# Editing a helical minibinder against a bacteriocin immunity protein

The binder covered a surface of helices and adjoining loops on a bacteriocin immunity protein from Lactiplantibacillus fabifermentans. Aromatic and aliphatic side chains filled the middle of this surface, and charged ones lined its edges.

Target sequence, possibly a single domain: MRSEAKGIVRALYDDLSQAPVAGTADIMEVLGKVMQRLNDPDQSEVKIINRLAGYIAFTVFTNKIRFTKTQNLLVSQLMSAADNGLYQGNYGDKSWF

Starting binder, 63 residues forming two helices joined by a loop: NKKEIEEMKEYLKISEERYKEYEEDVEEEEDDEDKEADKKFLRLVRKFFRKFKKHIEKLEAQQ

This is the structural model for those sequences.
């Protein structure tokens, strides 16, 4: 499951690069930072992915983002992978990444 | 601190209002596959909103 999350993050980043969506600039920045964090074996993948999923979920509504079908499926997979019962403070805080 | 809690509440309030608008748009979608993908996304988002709301309530109780 967790190793699949890194693949989902990369796929979402790549899809947004090829099919840009209005309001997603901050999400793209965060996805890039997350990919780098997940390359570090000392980083907690569970915590990082939970933060990312929460950030995306809240940012979609604050920025009125409408993902493509493919992007929505990838985000849904990411959110399902992040559903582990952890809560980590303010999910809207980009600076955590 | 009280300022951080108020910021969390504002994020949640705005997000919930726009969630309802998004939900209405999804019900008007013509493509069944798009509609089902959007509905799944919305269900997962609502779960995160509920967890965030519970966290805010816990912080307020500790003040």
């Amino acid at each position: 499951m967790r190793s699949e999350a890194k693949g989902i993050v990369r796929a979402l980043y790549d899809d947004l690069s090829q099919a840009p969506v209005a309001g997603t600039a901050d999400i793209m920045e965060v996805l890039g930072k997350v990919m780098q964090r997940l390359n570090d074996p000392d980083q907690s993948e569970v915590k990082i992915i939970n933060r990312l999923a929460g950030y995306i979920a809240f940012t979609v509504f604050t920025n009125k983002i409408r993902f493509t079908k493919t992007q929505n499926l990838l985000v849904s997979q990411l959110m399902s992978a992040a559903d582990n019962g952890l809560y980590q403070g303010n999910y809207g805080d980009k600076s955590w990444f | 601190n009280k300022k951080e809690i108020e910021e969390m509440k504002e994020y949640l309030k705005i997000s919930e209002e726009r969630y309802k608008e998004y939900e209405e748009d999804v019900e008007e979608e013509e493509d069944d596959e798009d509609k089902e993908a959007d509905k799944k996304f919305l269900r997962l988002v609502r779960k995160f909103f509920r967890k965030f709301k519970k966290h805010i309530e816990k912080l307020e109780a500790q003040q």

Every structure and binding outcome described here was predicted by computation, and none came from an assay. Each design was built from, and compared with, the best one so far, called the reference.

## 1. Phe52Val

Phe52, on binder helix 2, lay against target Phe58, Tyr87 and Asn90. With valine in its place, predicted binding was much stronger, and this design became the reference.

Val52 kept the contact with target Tyr87 and exchanged the others for target Tyr91. A compact side chain probably let the helix settle better against this tyrosine-bearing loop.

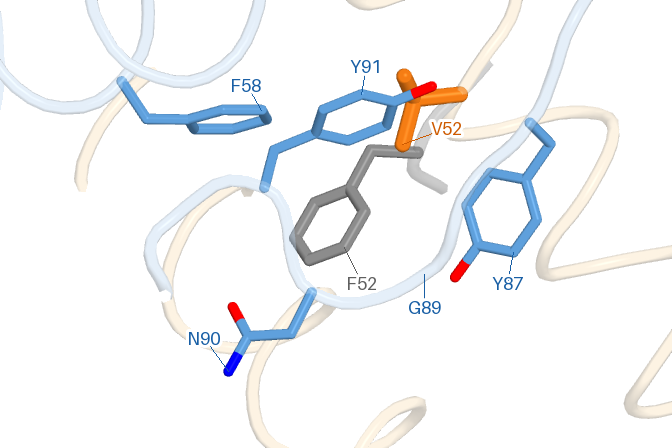
Phe52Val, with the old side chain in gray, the new one in orange, and target Phe58, Tyr87, Asn90 and Tyr91 in blue. Each close-up shows one of several predicted models, with close polar atoms joined by dashes; the text follows the consensus of the predictions, so the two can differ.

## 2. Tyr22Trp

Tryptophan replaced Tyr22 of binder helix 1, which touched target Val60, Phe61 and Arg66. The edit was expected to reduce affinity sharply and was dropped.

The binder could not be placed reliably, so its new contacts were unknown. The larger indole may not have fitted the space that held tyrosine.

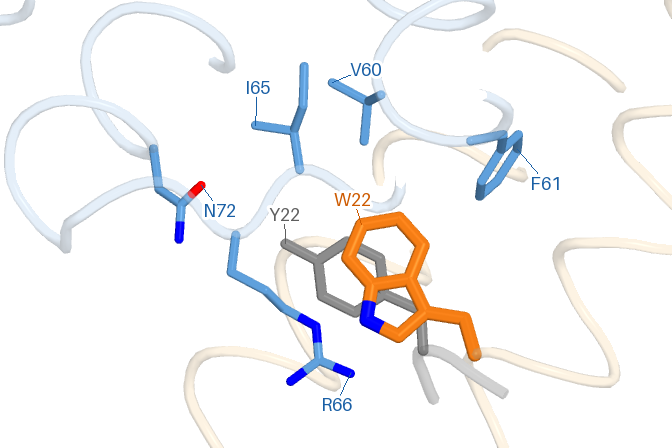
Tyr22Trp beside target Val60, Phe61, Ile65 and Arg66.

## 3. Met8Phe

Met8, early in binder helix 1, rested on target Phe58, Gly89, Asn90 and Tyr91. Changing it to phenylalanine was predicted to be strongly deleterious, and methionine stayed.

The ring touched target Tyr87, Gln88, Gly89 and Tyr91, giving up Phe58 and Asn90. Flexible methionine probably followed the contour of this loop better than a rigid ring could.

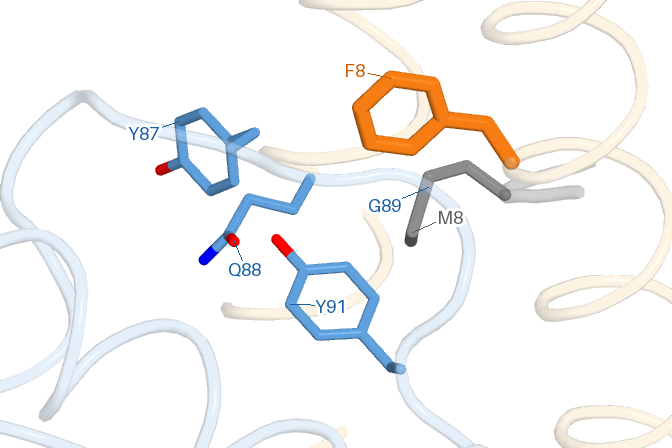
Met8Phe near target Tyr87, Gln88, Gly89 and Tyr91, with the old binder superimposed on the new pose.

## 4. Ile14Tyr and Phe49Trp

This design enlarged a residue on each binder helix. Ile14 had no consistent target contact, while Phe49 sat against target Ala57, Phe58 and Phe61. Predicted binding was much weaker, and neither edit was kept.

Tyr14 reached target Phe58 and Thr62. Trp49 traded target Phe61 for Tyr91, and binder Val45 lost target Met79. Added bulk around target Phe58 may have disturbed the packing, although neither edit could be blamed alone.

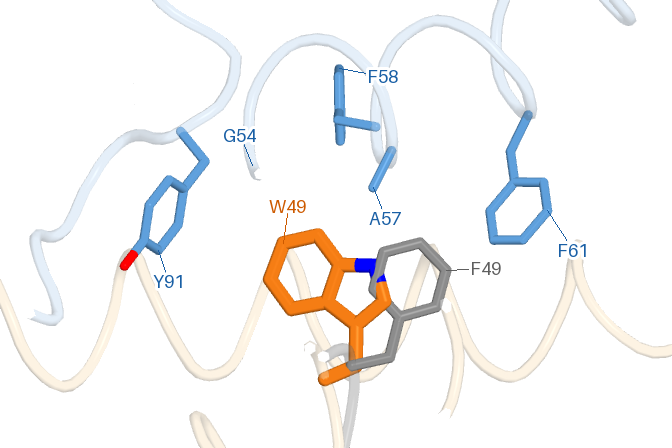
Phe49Trp among target Ala57, Phe58, Phe61 and Tyr91.

## 5. Phe49Met

Methionine replaced the binder's Phe49 ring over target Ala57, Phe58 and Phe61. This was expected to reduce affinity, so the reference stood.

Met49 made no lasting target contact, and a new one between binder Ala37 and target Asn72 did not appear to compensate. The target's phenylalanines probably packed better against a broad ring than a thin, mobile chain.

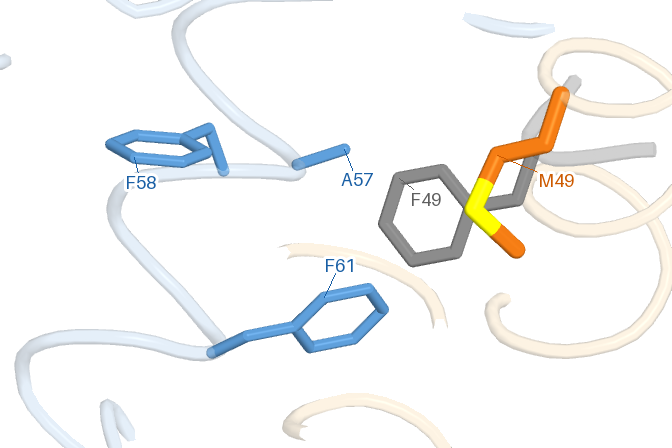
Phe49Met with target Ala57, Phe58 and Phe61.

## 6. Tyr22Leu

Binder Tyr22, in contact with target Val60, Phe61 and Arg66, became leucine. The design had far weaker predicted binding and was set aside.

As with tryptophan, no trustworthy bound arrangement emerged. With both a larger and a smaller side chain disfavored, the site seemed to need tyrosine's shape, its hydroxyl, or both.

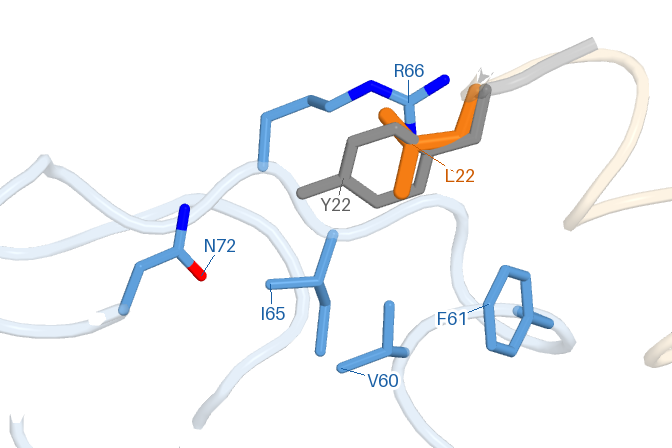
Tyr22Leu, overlaid on the earlier design's pose, near target Val60, Phe61, Ile65 and Arg66.

## 7. Leu42Tyr

Leu42 of binder helix 2 leaned on target Phe61. Tyrosine here was predicted to be highly deleterious and was not adopted.

Tyr42 kept that contact, reached target Val60 and hydrogen-bonded to the backbone of target Ile65. However, binder Tyr22 lost target Val60 and Arg66, and binder Asp25 lost its salt bridge to that arginine. The new ring apparently made its contacts by displacing an important neighbor.

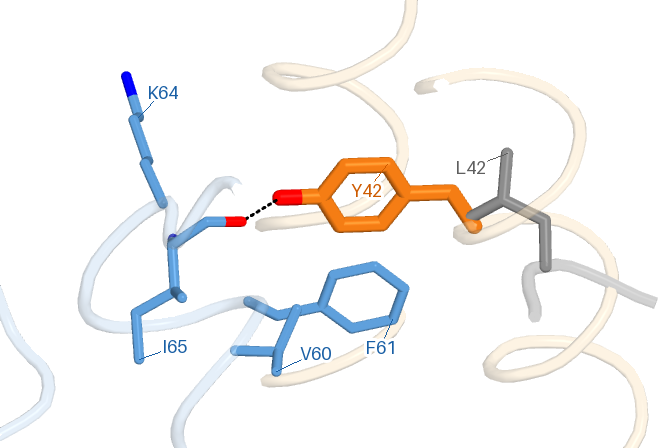
Leu42Tyr next to target Val60, Phe61, Lys64 and Ile65.

## 8. Ser15Leu

Leucine replaced Ser15 on binder helix 1, where it had touched target Phe58 and Phe61. A large reduction in affinity was expected, and serine was retained.

Leu15 touched the same residues, so the contacts did not explain the result. Even facing hydrophobic rings, this position may have had room only for a small side chain.

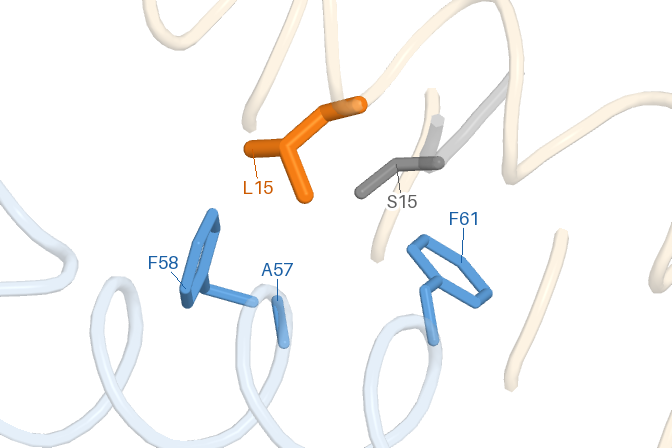
Ser15Leu alongside target Ala57, Phe58 and Phe61.

## 9. Val45Leu

Val45, midway along binder helix 2, met target Ala57, Phe61 and Met79. Lengthening it to leucine made predicted binding much weaker, and the edit was discarded.

Leu45 kept those partners, while binder Phe41 gained target Phe67 and binder Phe48 gained target Ala53. These contacts gave no clear cause, though the extra carbon might have strained an already snug fit.

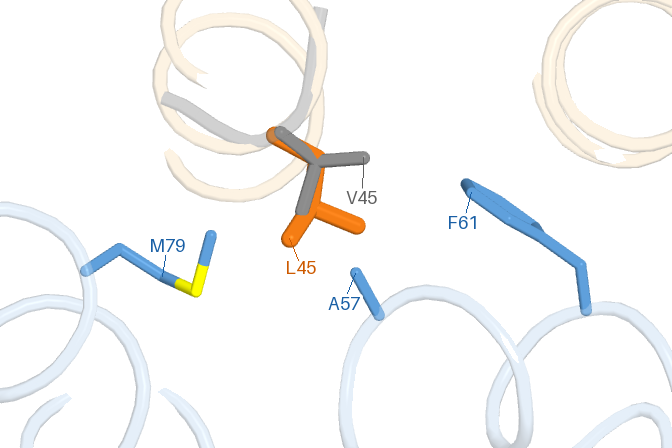
Val45Leu with target Ala57, Phe61 and Met79.

## 10. Tyr22Trp and Leu59Val

Tryptophan again replaced binder Tyr22, the partner of target Val60, Phe61 and Arg66. Valine also replaced Leu59, which grazed target Tyr87 from the end of binder helix 2. The pair was predicted to be strongly deleterious and was dropped.

The binder's placement was too uncertain to assign contacts. Tyr22Trp alone had behaved the same way, so it was probably sufficient to explain the result.

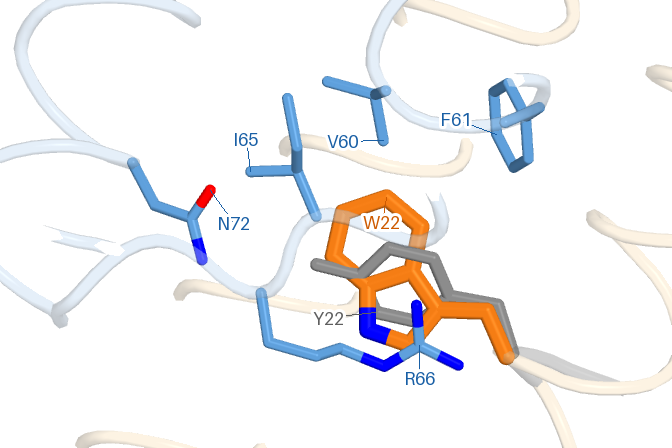
Tyr22Trp near target Val60, Phe61, Ile65 and Arg66, with the variant superimposed on the earlier design's pose.

## 11. Asp38Glu

Asp38, on binder helix 2, hydrogen-bonded to target Asn72. Extending it to glutamate was expected to enhance affinity, and the edit joined Phe52Val in the reference.

Glu38 formed a salt bridge with target Arg66, which binder Asp25 gave up. Binder Glu21 also paired with target Lys64, binder Tyr22 reached target Ile65, and the backbone of binder Phe41 hydrogen-bonded to target Ser76. The extra methylene probably brought the negative charge within reach of the arginine.

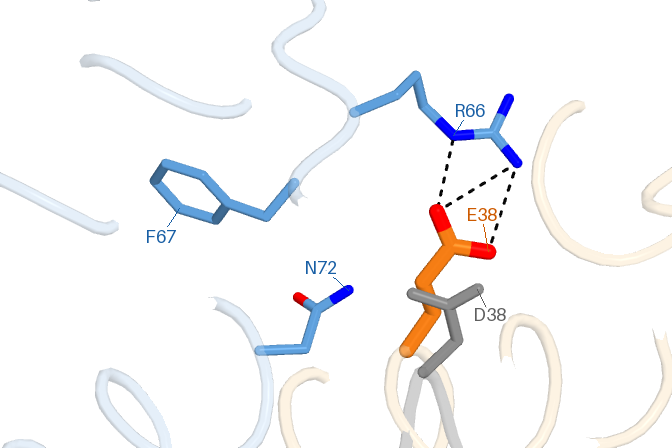
Asp38Glu beside target Arg66, Phe67 and Asn72.

## 12. Phe48Leu and Lys51Arg

Both edits fell on binder helix 2. Phe48 touched target Gly54, Met79, Tyr87 and Tyr91, while Lys51 formed a salt bridge with target Asp83 and lay against Tyr87. Predicted binding became far weaker, and the reference was unchanged.

Leu48 gained target Phe58 but lost Gly54 and Tyr91, and Arg51 kept only the salt bridge. On helix 1, binder Glu4 and Glu7 lost their hold on the target loop from Gln88 to Asn90. Removing the ring may have shifted the binder, but this design could not separate the edits.

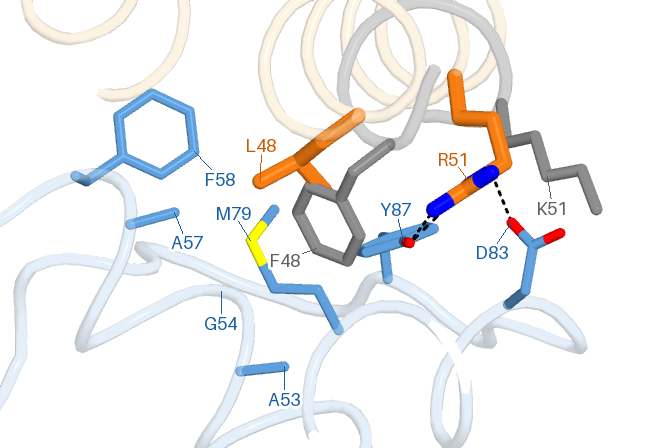
Phe48Leu and Lys51Arg with target Gly54, Phe58, Met79, Asp83 and Tyr87.

## 13. Tyr19Phe and Val26Leu

On binder helix 1, Tyr19 rested on target Phe61 and Val26 only brushed target Arg66. Replacing them with phenylalanine and leucine was predicted to be roughly neutral, and neither edit was carried forward.

Both new residues made the same contacts as the old ones, with some rearrangement elsewhere. The hydroxyl of binder Tyr19 therefore seemed dispensable.

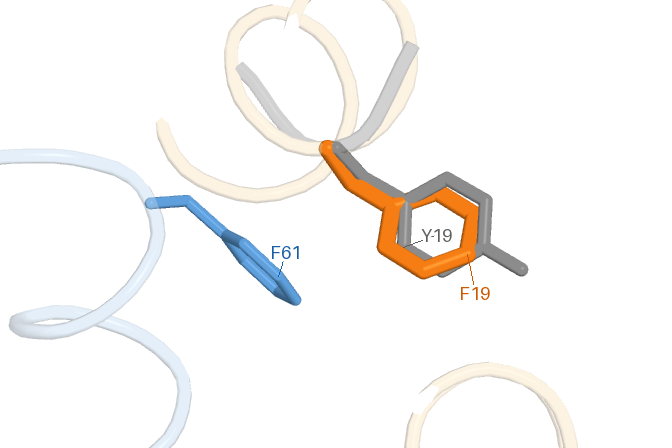
Tyr19Phe next to target Phe61.

## 14. Met8Trp and Tyr11Trp

Tryptophans entered successive turns of binder helix 1. In the current reference, Met8 touched target Gln88 and Gly89. Tyr11 lay against target Gly54, Phe58 and Tyr91 and hydrogen-bonded to the Gly54 backbone. The edits were expected to reduce affinity greatly and were not kept.

Trp8 moved onto target Phe58, Asn90 and Tyr91. Trp11 kept target Phe58 but hydrogen-bonded to Thr62 instead, and binder Glu4 and Glu7 lost their loop contacts. The bulky rings probably shifted the start of the helix, though their separate effects were unresolved.

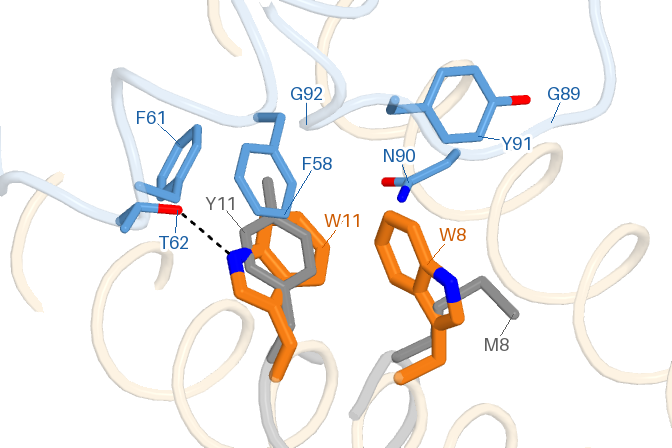
Met8Trp and Tyr11Trp near target Phe58, Thr62, Asn90 and Tyr91, with the old binder overlaid on the new pose.

## 15. Tyr19Leu and Asp34Gln

Leucine replaced binder Tyr19, which touched target Phe61. Glutamine replaced Asp34, which scarcely reached target Lys69 from the start of binder helix 2. Together they were predicted to be beneficial, and both entered the reference.

Leu19 still met target Phe61. Gln34 lay along target Lys69 and hydrogen-bonded to the target backbone at Phe67 and Lys69, while binder Asp31 gained a salt bridge to that lysine. Glutamine's longer reach and ability to donate hydrogen bonds offered a plausible explanation, but neither edit was tried alone.

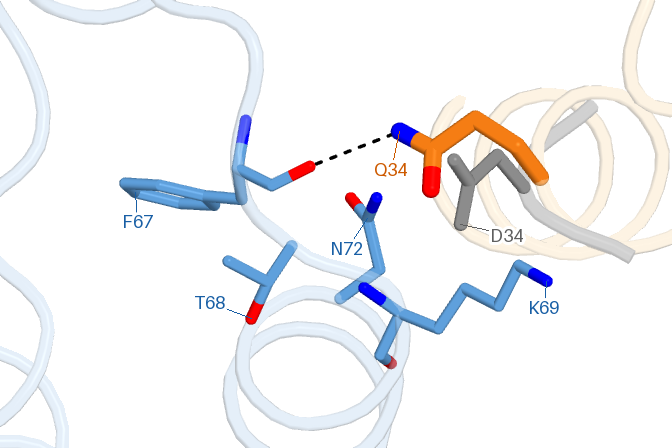
Asp34Gln alongside target Phe67, Thr68, Lys69 and Asn72.

## 16. Lys51Arg

Binder Lys51, paired with target Asp83 and touching target Tyr87, was changed to arginine by itself. Predicted binding was essentially unchanged, and lysine remained.

Arg51 kept both interactions, suggesting that either positive side chain could serve. This pointed to Phe48Leu as the likelier cause of the loss in design 12, although the reference had since changed.

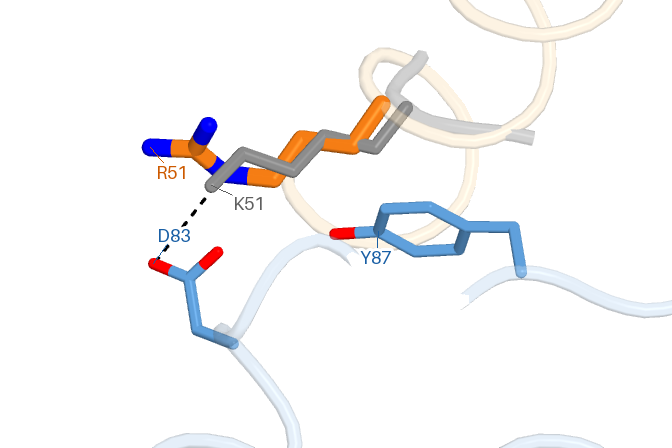
Lys51Arg with target Asp83 and Tyr87.

## 17. Phe49Val

Valine replaced binder Phe49, which in this reference touched target Phe61. Much weaker binding was predicted, and phenylalanine was kept.

Val49 had no persistent target contact, and binder Phe48 lost target Ala53. Like methionine, valine probably could not fill the space left by the ring.

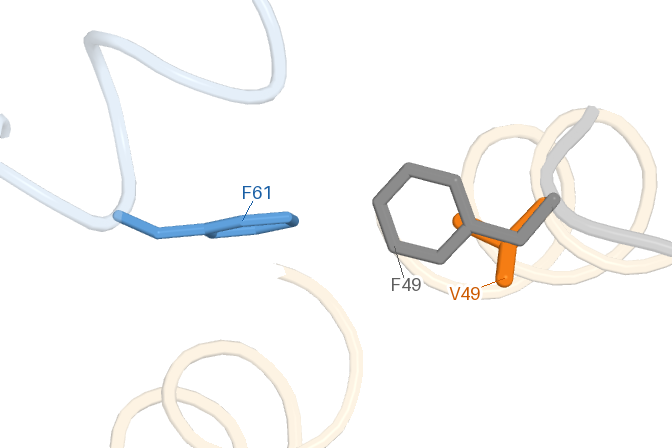
Phe49Val beside target Phe61.

## The final design

The best design overall was design 15, carrying Tyr19Leu, Asp34Gln, Asp38Glu and Phe52Val. Its predicted binding was much stronger than that of the starting binder, and its interface was modelled with confidence.

Final sequence: NKKEIEEMKEYLKISEERLKEYEEDVEEEEDDEQKEAEKKFLRLVRKFFRKVKKHIEKLEAQQ

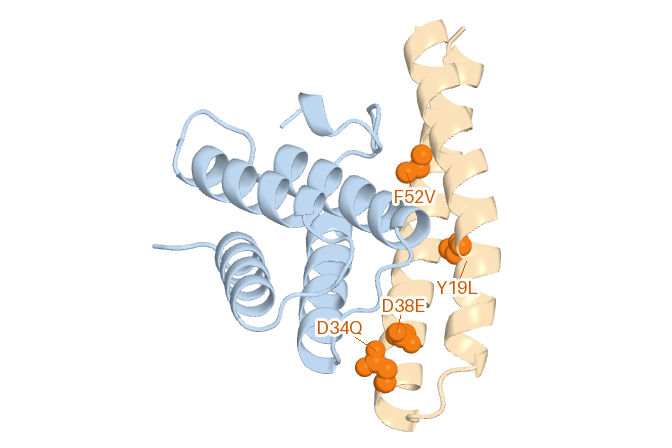
The whole final complex, with the target in pale blue, the binder in pale orange, and side chains that differ from the start as orange spheres.

## What this target wants from a binder

The predictions favored a closely fitted hydrophobic center over target Ala57, Val60, Phe61 and Met79, supplied by binder Phe41, Leu42, Leu44, Val45, Phe48 and Phe49. Size mattered in both directions. Binder position 49 did best with phenylalanine, and position 48 probably needed its ring too, whereas positions 45 and 52 favored compact valine.

On binder helix 1, the predictions favored tyrosine at 22, which in the final model hydrogen-bonded to the backbone of target Ile65, along with small serine at 15 and flexible methionine at 8. Binder Tyr11 covered target Gly54, Phe58 and Tyr91. Position 19 accepted either a ring or leucine against target Phe61.

At the edges, the favored design set acidic side chains against target Lys64, Arg66 and Lys69, with glutamate preferred to aspartate at binder position 38. It also placed glutamine at 34 by exposed target backbone, and a positive charge at 51 by target Asp83.

The predictions argued against replacing binder Tyr22, removing the ring at 49, or adding bulk at 8, 15, 42 and 45, even where the larger residue brought new contacts.